# Side-chain swaps in a nanobody against an ANTAR domain protein

Target, an ANTAR domain protein from Actinomycetes (possibly a single domain of it): MTTSREQRPLPDGTRDAAVARLEQENAQLRYAVGSHAVVDQAIGVLVAVHRIPPRAGFEVLREVSQHTNIKLHTIAEMTIGWALGQSLPETVGHALGRAVQRCSWRDDAPGRRG

Starting nanobody (VHH): EVQLVESGGGVVQPGRSLRLSCAASGFTFSLYDMHWVRQAPGKGLEWIGNIDYKGFIDYNPSLKSLVTISRDDSTNTLYLQMNSLRAEDTAIYYCARGEPGGSGNPRDLSDLDYWGKGTLVTVSS

Computed backbone of the complex, before any changes:
């Protein structure tokens, strides 16, 4: 492994800290983008399977996460896996069913605000 | 580096309102869930609520009628509006960053990776 001759001029301590900070920020950004993508893919599964709008799909995932105490990203991964033929844990499957009922407007009834 | 700086604390009389701000820097604010948490003297941490990256808000049910959380992604600022303050609302108020696309679990404070140093609110006659 040869050298990185481009990175010479700064005092080593200050540059090392700046590089480490930038690398951490980059890693955080990549993680955030990846996590959002997984959630959006799971929303798409719920839209397709349950015929609910995307905002309701997100609410379903959020409610399942809150009820099961499992991170939202993990619920999203499980949802994608389920669409691919994998099984869901019983608690997640039950929470998902209830959340879909609550977050869909099975009762798009005219009028009761309350 | 991630920084969260709360402001707007101080001494206020009972019955008054107060708005706290949290200025965020060092990360893409709009991608993250943001939380408010408080700690009264001699008490543990009490989660107040969050606003997620899609704009959905959850509140601690015991505080829901007293607080409003909002965010302004264009200024990287999180807000806590508190109304009808009482002596029991005396506390240090913290903002904290949640995971992006993250928990959706309001009671799991262990997911909050960066915290501000807090701003003190004292409700006193």
């Amino acid at each position: 492994m040869t050298t990185s001759r481009e990175q010479r001029p700064l005092p080593d301590g200050t540059r090392d800290a700046a590089v480490a900070r930038l690398e951490q920020e980059n890693a955080q950004l990549r993680y955030a983008v990846g996590s959002h993508a997984v959630v959006d893919q799971a929303i798409g599964v719920l839209v397709a399977v349950h015929r609910i709008p995307p905002r309701a799909g997100f609410e379903v995932l959020r409610e399942v996460s809150q009820h099961t105490n499992i991170k939202l990203h993990t619920i999203a991964e499980m949802t994608i896996g389920w669409a691919l033929g994998q099984s869901l844990p019983e608690t997640v499957g039950h929470a998902l069913g209830r959340a879909v009922q609550r977050c869909s407007w099975r009762d798009d009834a005219p009028g009761r605000r309350g | 580096e991630v920084q969260l700086v709360e402001s707007g604390g101080g001494v206020v009389q009972p019955g008054r309102s107060l708005r706290l701000s949290c200025a965020a820097s060092g990360f893409t604010f709009s991608l993250y869930d943001m939380h408010w948490v408080r700690q009264a003297p001699g008490k543990g941490l009490e989660w107040i609520g969050n606003i997620d990256y899609k704009g959905f808000i959850d509140y601690n049910p015991s505080l829901k009628s007293l607080v409003t959380i909002s965010r302004d992604d264009s200024t990287n600022t999180l807000y806590l509006q508190m109304n009808s303050l009482r002596a029991e609302d005396t506390a240090i108020y913290y903002c904290a960053r949640g995971e992006p696309g993250g928990s959706g679990n309001p009671r799991d404070l262990s997911d909050l990776d960066y915290w501000g140093k807090g701003t003190l609110v004292t409700v006193s006659s």

The site is mostly helical. The nanobody's CDR1 loop lies against target Q28, A32 and H36, CDR2 covers target F58 and R62, and CDR3 reaches a target loop containing N69 and K71. Residues are numbered sequentially along each chain, not by an antibody scheme.

All structures and outcomes here come from a predictive model, and real binding may differ. Each mutant is compared with the template, the best design so far.

## Y114F

What happens when Y114, in the binder's CDR3, loses its hydroxyl?

Prediction: The swap is predicted to be about neutral, and the template keeps Y114. Tyrosine hydrogen-bonds to target Q24, whereas phenylalanine finds no lasting contact. Binder R97 also loses its hydrogen bond to target Q28, while binder G101 gains a backbone bond to target S35, which may compensate.

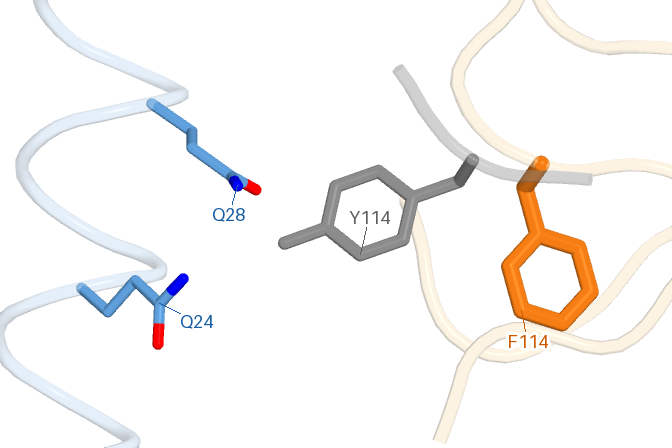
Y114F near target Q24 and Q28, with the old side chain gray, the new one orange and target residues blue. Dashes in these pictures mark polar contacts in a single prediction; the description keeps to bonds found in a majority of the models.

## N105D

How does an acid compare with an amide at CDR3 position 105?

Prediction: Predicted binding is improved, and N105D enters the template. Asparagine rests against target N69; aspartate keeps that contact and adds a backbone hydrogen bond to it. The similarly shaped but charged residue may seat the loop better, even though binder D111 loses its salt bridge to target K71.

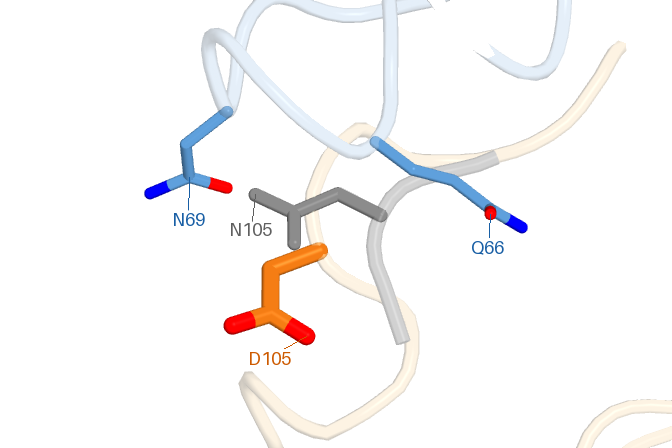
N105D beside target Q66 and N69.

## G26R+G55D

What if two binder glycines become charged, one in CDR1 and one in CDR2?

Prediction: This mutant is expected to be a stronger binder, and both swaps are kept. G26 grazes target E25, while R26 lies near target R21, normally an unfavorable pairing of like charges. G55 has no stable contact, while D55 brushes the oppositely charged target R55. These contacts do not clearly explain the gain, and neither swap can be credited alone.

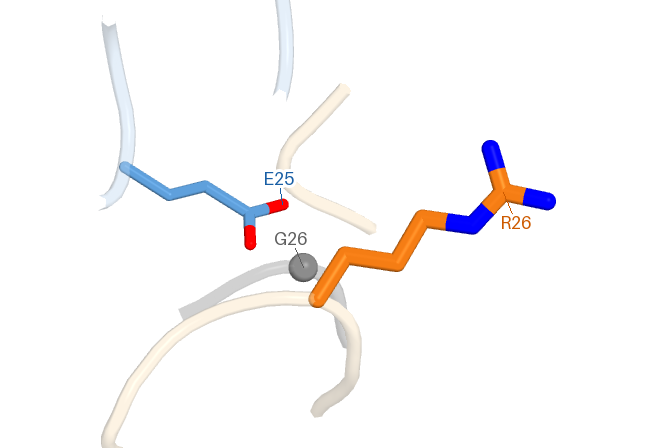
G26R with target E25.

## F56H+S103G

What follows from histidine at CDR2 position 56 together with glycine at CDR3 position 103?

Prediction: The result is a large predicted loss, so the template stands. F56 lies against target R55, F58, E59 and R62. Histidine keeps the last two and hydrogen-bonds to E59, but gives up R55 and F58. Position 103 changes little, adding a faint contact with target L72 to those with S65 and K71. Lost packing is the likelier cause, though this pair alone cannot show it.

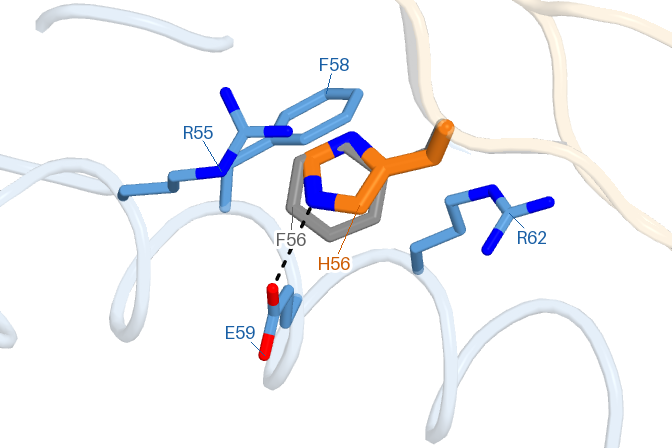
F56H among target R55, F58, E59 and R62.

## G102I

How does a branched hydrocarbon fare in place of G102 in CDR3?

Prediction: Predicted binding is reduced, and G102 stays. Glycine only skims target K71 and L72, whereas isoleucine packs against L72. That hydrophobic contact looks attractive, but branching restricts the backbone and may cost the loop its preferred shape.

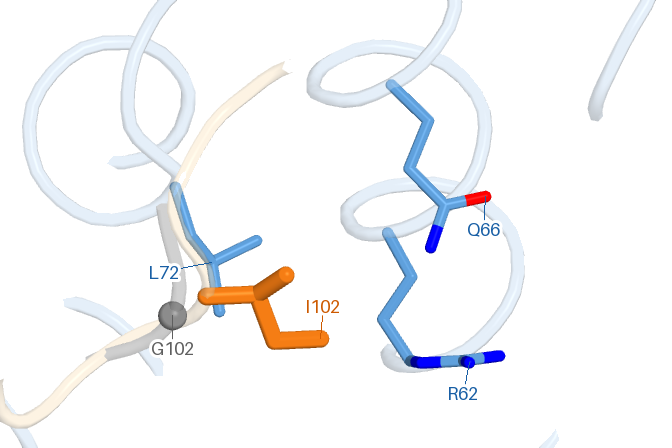
G102I with target R62, Q66 and L72.

## Y32T

What is the effect of trading CDR1's Y32 for the smaller threonine?

Prediction: By the model, the mutant is less likely to bind, and it is set aside. Tyrosine touches target Q28 only lightly in this template, and threonine has no persistent contact. So small a difference hardly explains the result; the ring may also support the binder's own loops.

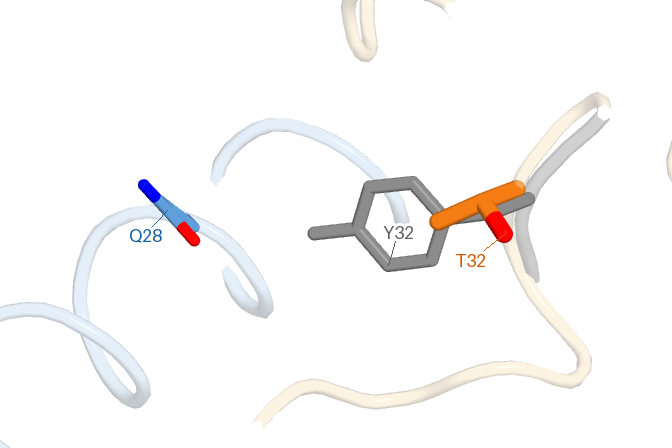
Y32T next to target Q28.

## D105I

What happens when CDR3's D105 becomes a nonpolar isoleucine?

Prediction: The swap is predicted to be strongly deleterious, and D105 remains. Aspartate makes a backbone hydrogen bond to target N69. With isoleucine the model cannot place the binder reliably, so no new contacts can be read. A branched, greasy residue plausibly suits this polar spot poorly.

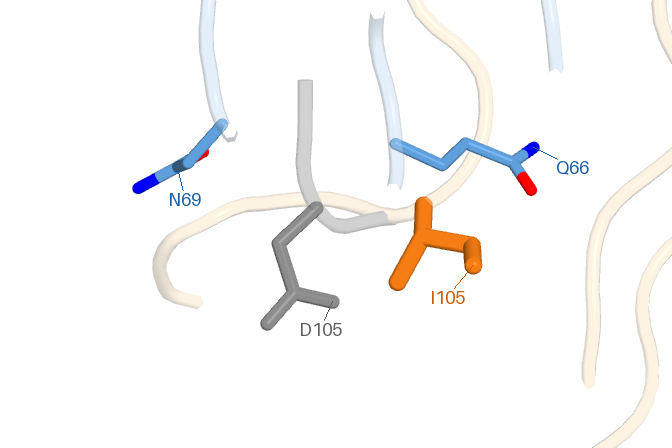
D105I laid onto the template's pose, with target Q66 and N69.

## G104Q

What does a glutamine side chain do at CDR3 position 104?

Prediction: A weaker binder is expected, so the template retains G104. Glycine sits lightly against target S65, Q66, N69, I70 and K71. Glutamine presses on I70 and K71, but binder P106 loses its contact with target Q66. A side chain in these close quarters may displace the neighboring stretch of loop.

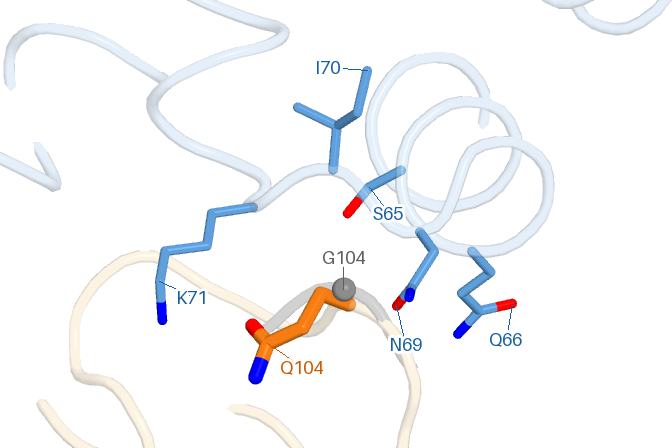
G104Q among target S65, Q66, N69, I70 and K71.

## F56D

How does the binder respond to aspartate in place of CDR2's F56?

Prediction: Predicted binding is greatly reduced, and F56 is kept. Phenylalanine spans target R55, F58, E59 and R62, while the mutant has no dependable modelled placement. Although two target arginines are nearby, this patch seems to favor a broad nonpolar ring over a small opposite charge.

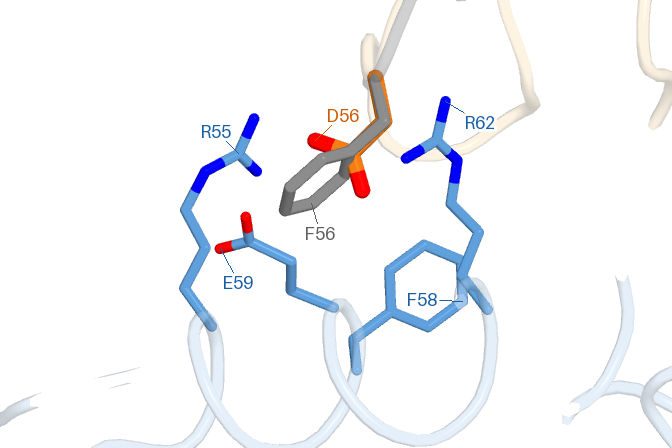
F56D superimposed on the template's pose, with target R55, F58, E59 and R62.

## S103G

What does S103G in CDR3 do by itself?

Prediction: It is predicted to be beneficial and joins the template. Serine grazes target S65 and K71, and glycine grazes S65 and L72. Next door, binder G102 gains a backbone-to-backbone hydrogen bond with target L72, perhaps because the loop can now bend into position. This also points to F56H as the source of the loss in F56H+S103G.

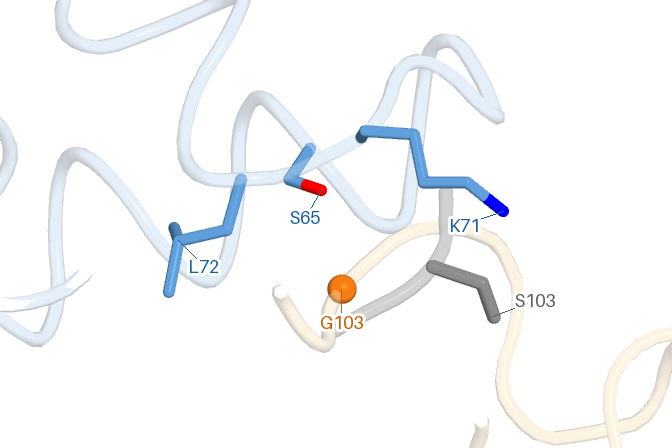
S103G near target S65, K71 and L72.

## G102I+D105Y

What comes of placing isoleucine at 102 and tyrosine at 105 in CDR3?

Prediction: The mutant is far less likely to bind, by the model, and neither swap is kept. Position 102 exchanges its backbone bond with target L72 for packing against K71, and position 105 leaves target N69 for Q66. The salt bridge from binder E99 to target K71 disappears, as does binder P106's contact with target Q66. Bulk appears to disrupt the loop's polar contacts, though each swap's share is unknown.

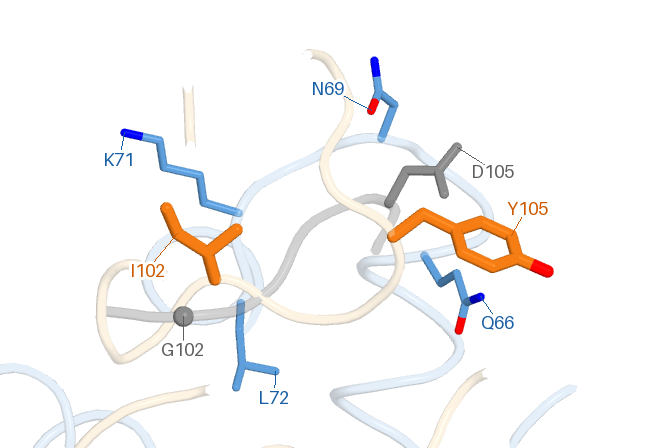
G102I+D105Y with target Q66, N69, K71 and L72.

## T28P

How does proline compare with threonine at CDR1 position 28?

Prediction: There is a predicted gain, and T28P is carried forward. Threonine scarcely reaches target L29, whereas proline nestles against target Q28 and L29. Binder R26 and L31 gain packing with target R21 and A32, respectively, and binder Y32 hydrogen-bonds to the backbone of target Q28. Proline's rigid ring may hold CDR1 in a shape that fits the helix.

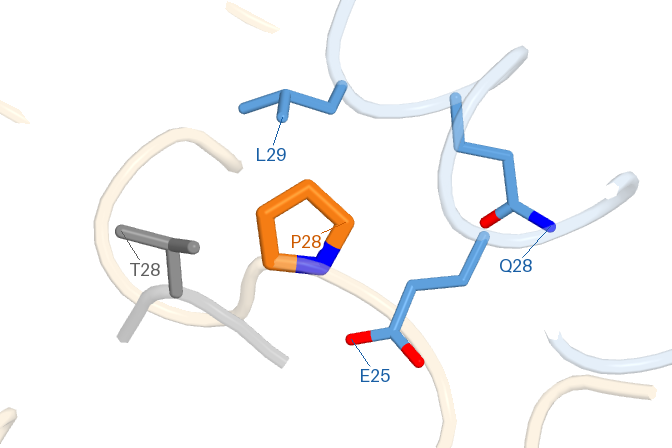
T28P beside target E25, Q28 and L29.

## G104L

What if CDR3's G104 becomes leucine?

Prediction: The mutant is expected to be a much weaker binder and is dropped. Glycine's light contacts with target S65, Q66 and N69 through K71 give way to no stable contact at all. Binder E99 also loses its packing and salt bridge with target K71, and binder D105 its bond to target N69. As with glutamine, there seems to be too little room for the side chain.

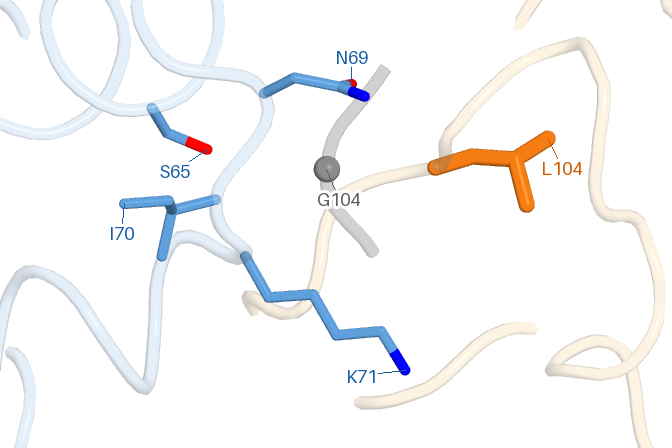
G104L with target S65, N69, I70 and K71.

## G101L

How does leucine fare at CDR3 position 101?

Prediction: Predicted binding is sharply reduced, and G101 stays. Glycine merely brushes target H36 and L72, while leucine packs against S35, H36, V39, L72 and H73. Binder G104 gains backbone bonds to target S65 and I70, but hydrogen bonds from binder G102 to target L72 and binder D108 to target N69 are lost. The added contacts would not suggest this outcome; leucine may force a less favorable loop arrangement.

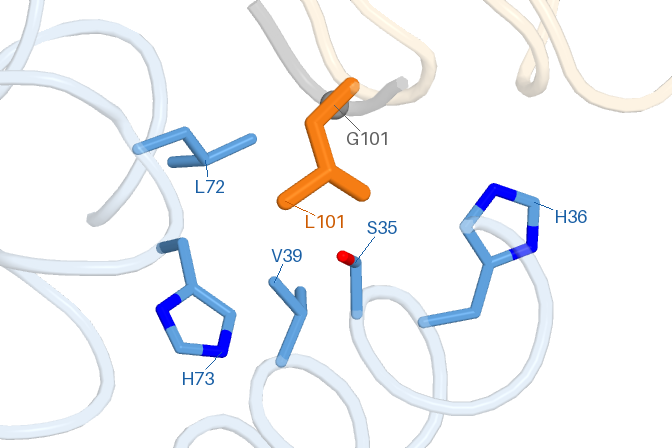
G101L among target S35, H36, V39, L72 and H73.

## P28L+D111F

What results from leucine at CDR1 position 28 plus phenylalanine at CDR3 position 111?

Prediction: The pair is predicted to be deleterious and is not adopted. L28 keeps proline's contact with target L29 but not Q28. Binder R26 stops packing against target R21, and binder Y32 loses its bond to target Q28 and its packing with A32. F111 lies against target N69 and K71, where aspartate only grazed K71.

Binder K54 gains a salt bridge to target D40, and binder P100 and G103 gain backbone bonds to target H36 and S65, respectively. A loosened CDR1 may outweigh these additions, but neither swap is tested alone.

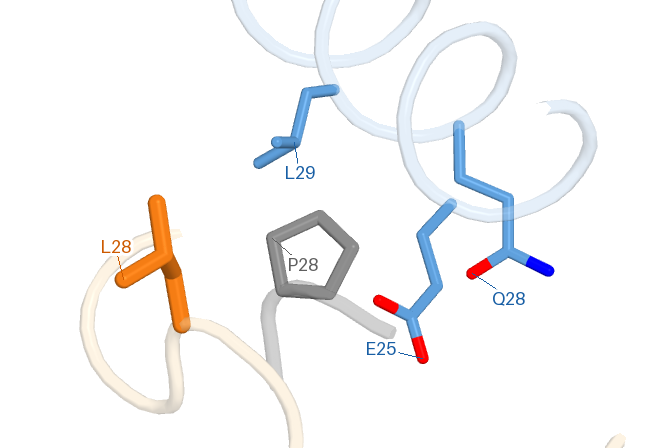
P28L near target E25, Q28 and L29.

## D105S

What happens with a small, neutral serine at CDR3 position 105?

Prediction: The predicted loss is large, and the template keeps D105. Aspartate's packing and backbone bond with target N69 vanish, and serine finds no regular partner. Binder R107 now rests against target N69, but binder D108 loses its bond there and binder P106 its packing with target Q66. Polarity alone is apparently not enough at this position.

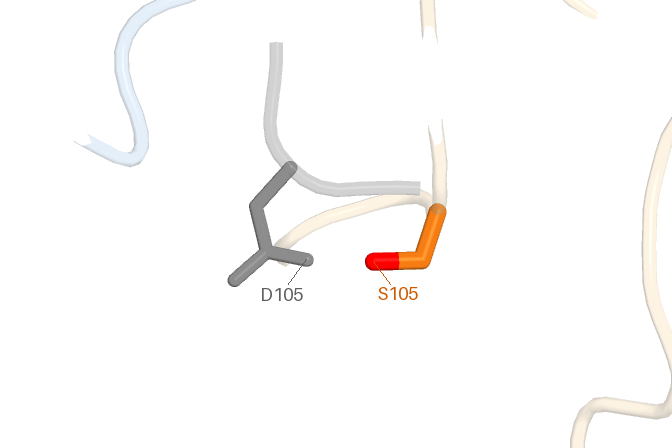
D105S, with the old binder laid onto the new pose and no target residue near enough to draw.

## The resulting design

The best design carries G26R+T28P+G55D+S103G+N105D and is expected to be a much stronger binder than the starting nanobody, with a confidently modelled interface.

Final sequence: EVQLVESGGGVVQPGRSLRLSCAASRFPFSLYDMHWVRQAPGKGLEWIGNIDYKDFIDYNPSLKSLVTISRDDSTNTLYLQMNSLRAEDTAIYYCARGEPGGGGDPRDLSDLDYWGKGTLVTVSS

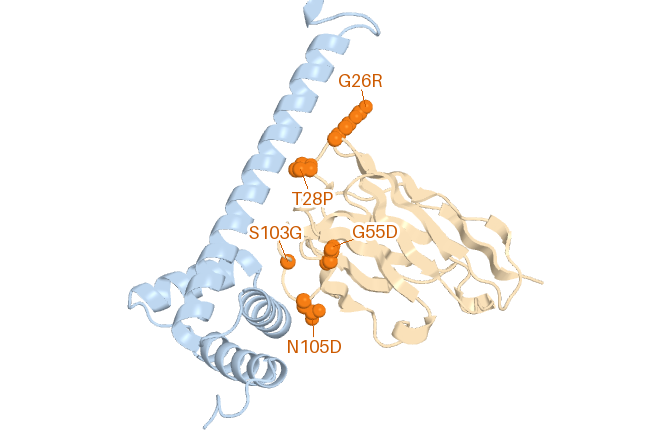
The whole final complex, with the target pale blue, the binder pale orange and side chains that differ from the start as orange spheres.

## What this target wants from a binder

In CDR1, the predictions favor proline at 28 and tyrosine at 32, which together with binder L31 follow the target helix from Q28 to H36. Binder R26 and CDR2's D55 are favored as a pair, with their separate roles unresolved.

In CDR2, they favor phenylalanine at 56 over histidine or aspartate. It joins binder D52, Y53 and K54 around target F58, while binder D52 and D58 form salt bridges with target R62.

In CDR3, they favor glycines from 101 through 104, which seem to let the backbone approach target L72, followed by aspartate at 105 against target N69. Binder E99 pairs with target K71, and binder P100 and P106 supply packing on either side of the glycines. The hydroxyl of binder Y114 appears dispensable.

The predictions argue against bulky residues in the glycine stretch, polar replacements for binder F56, and isoleucine or serine at 105. Extra packing is a poor guide on its own here: the model prefers a CDR3 that keeps its backbone hydrogen bonds to target N69 and L72.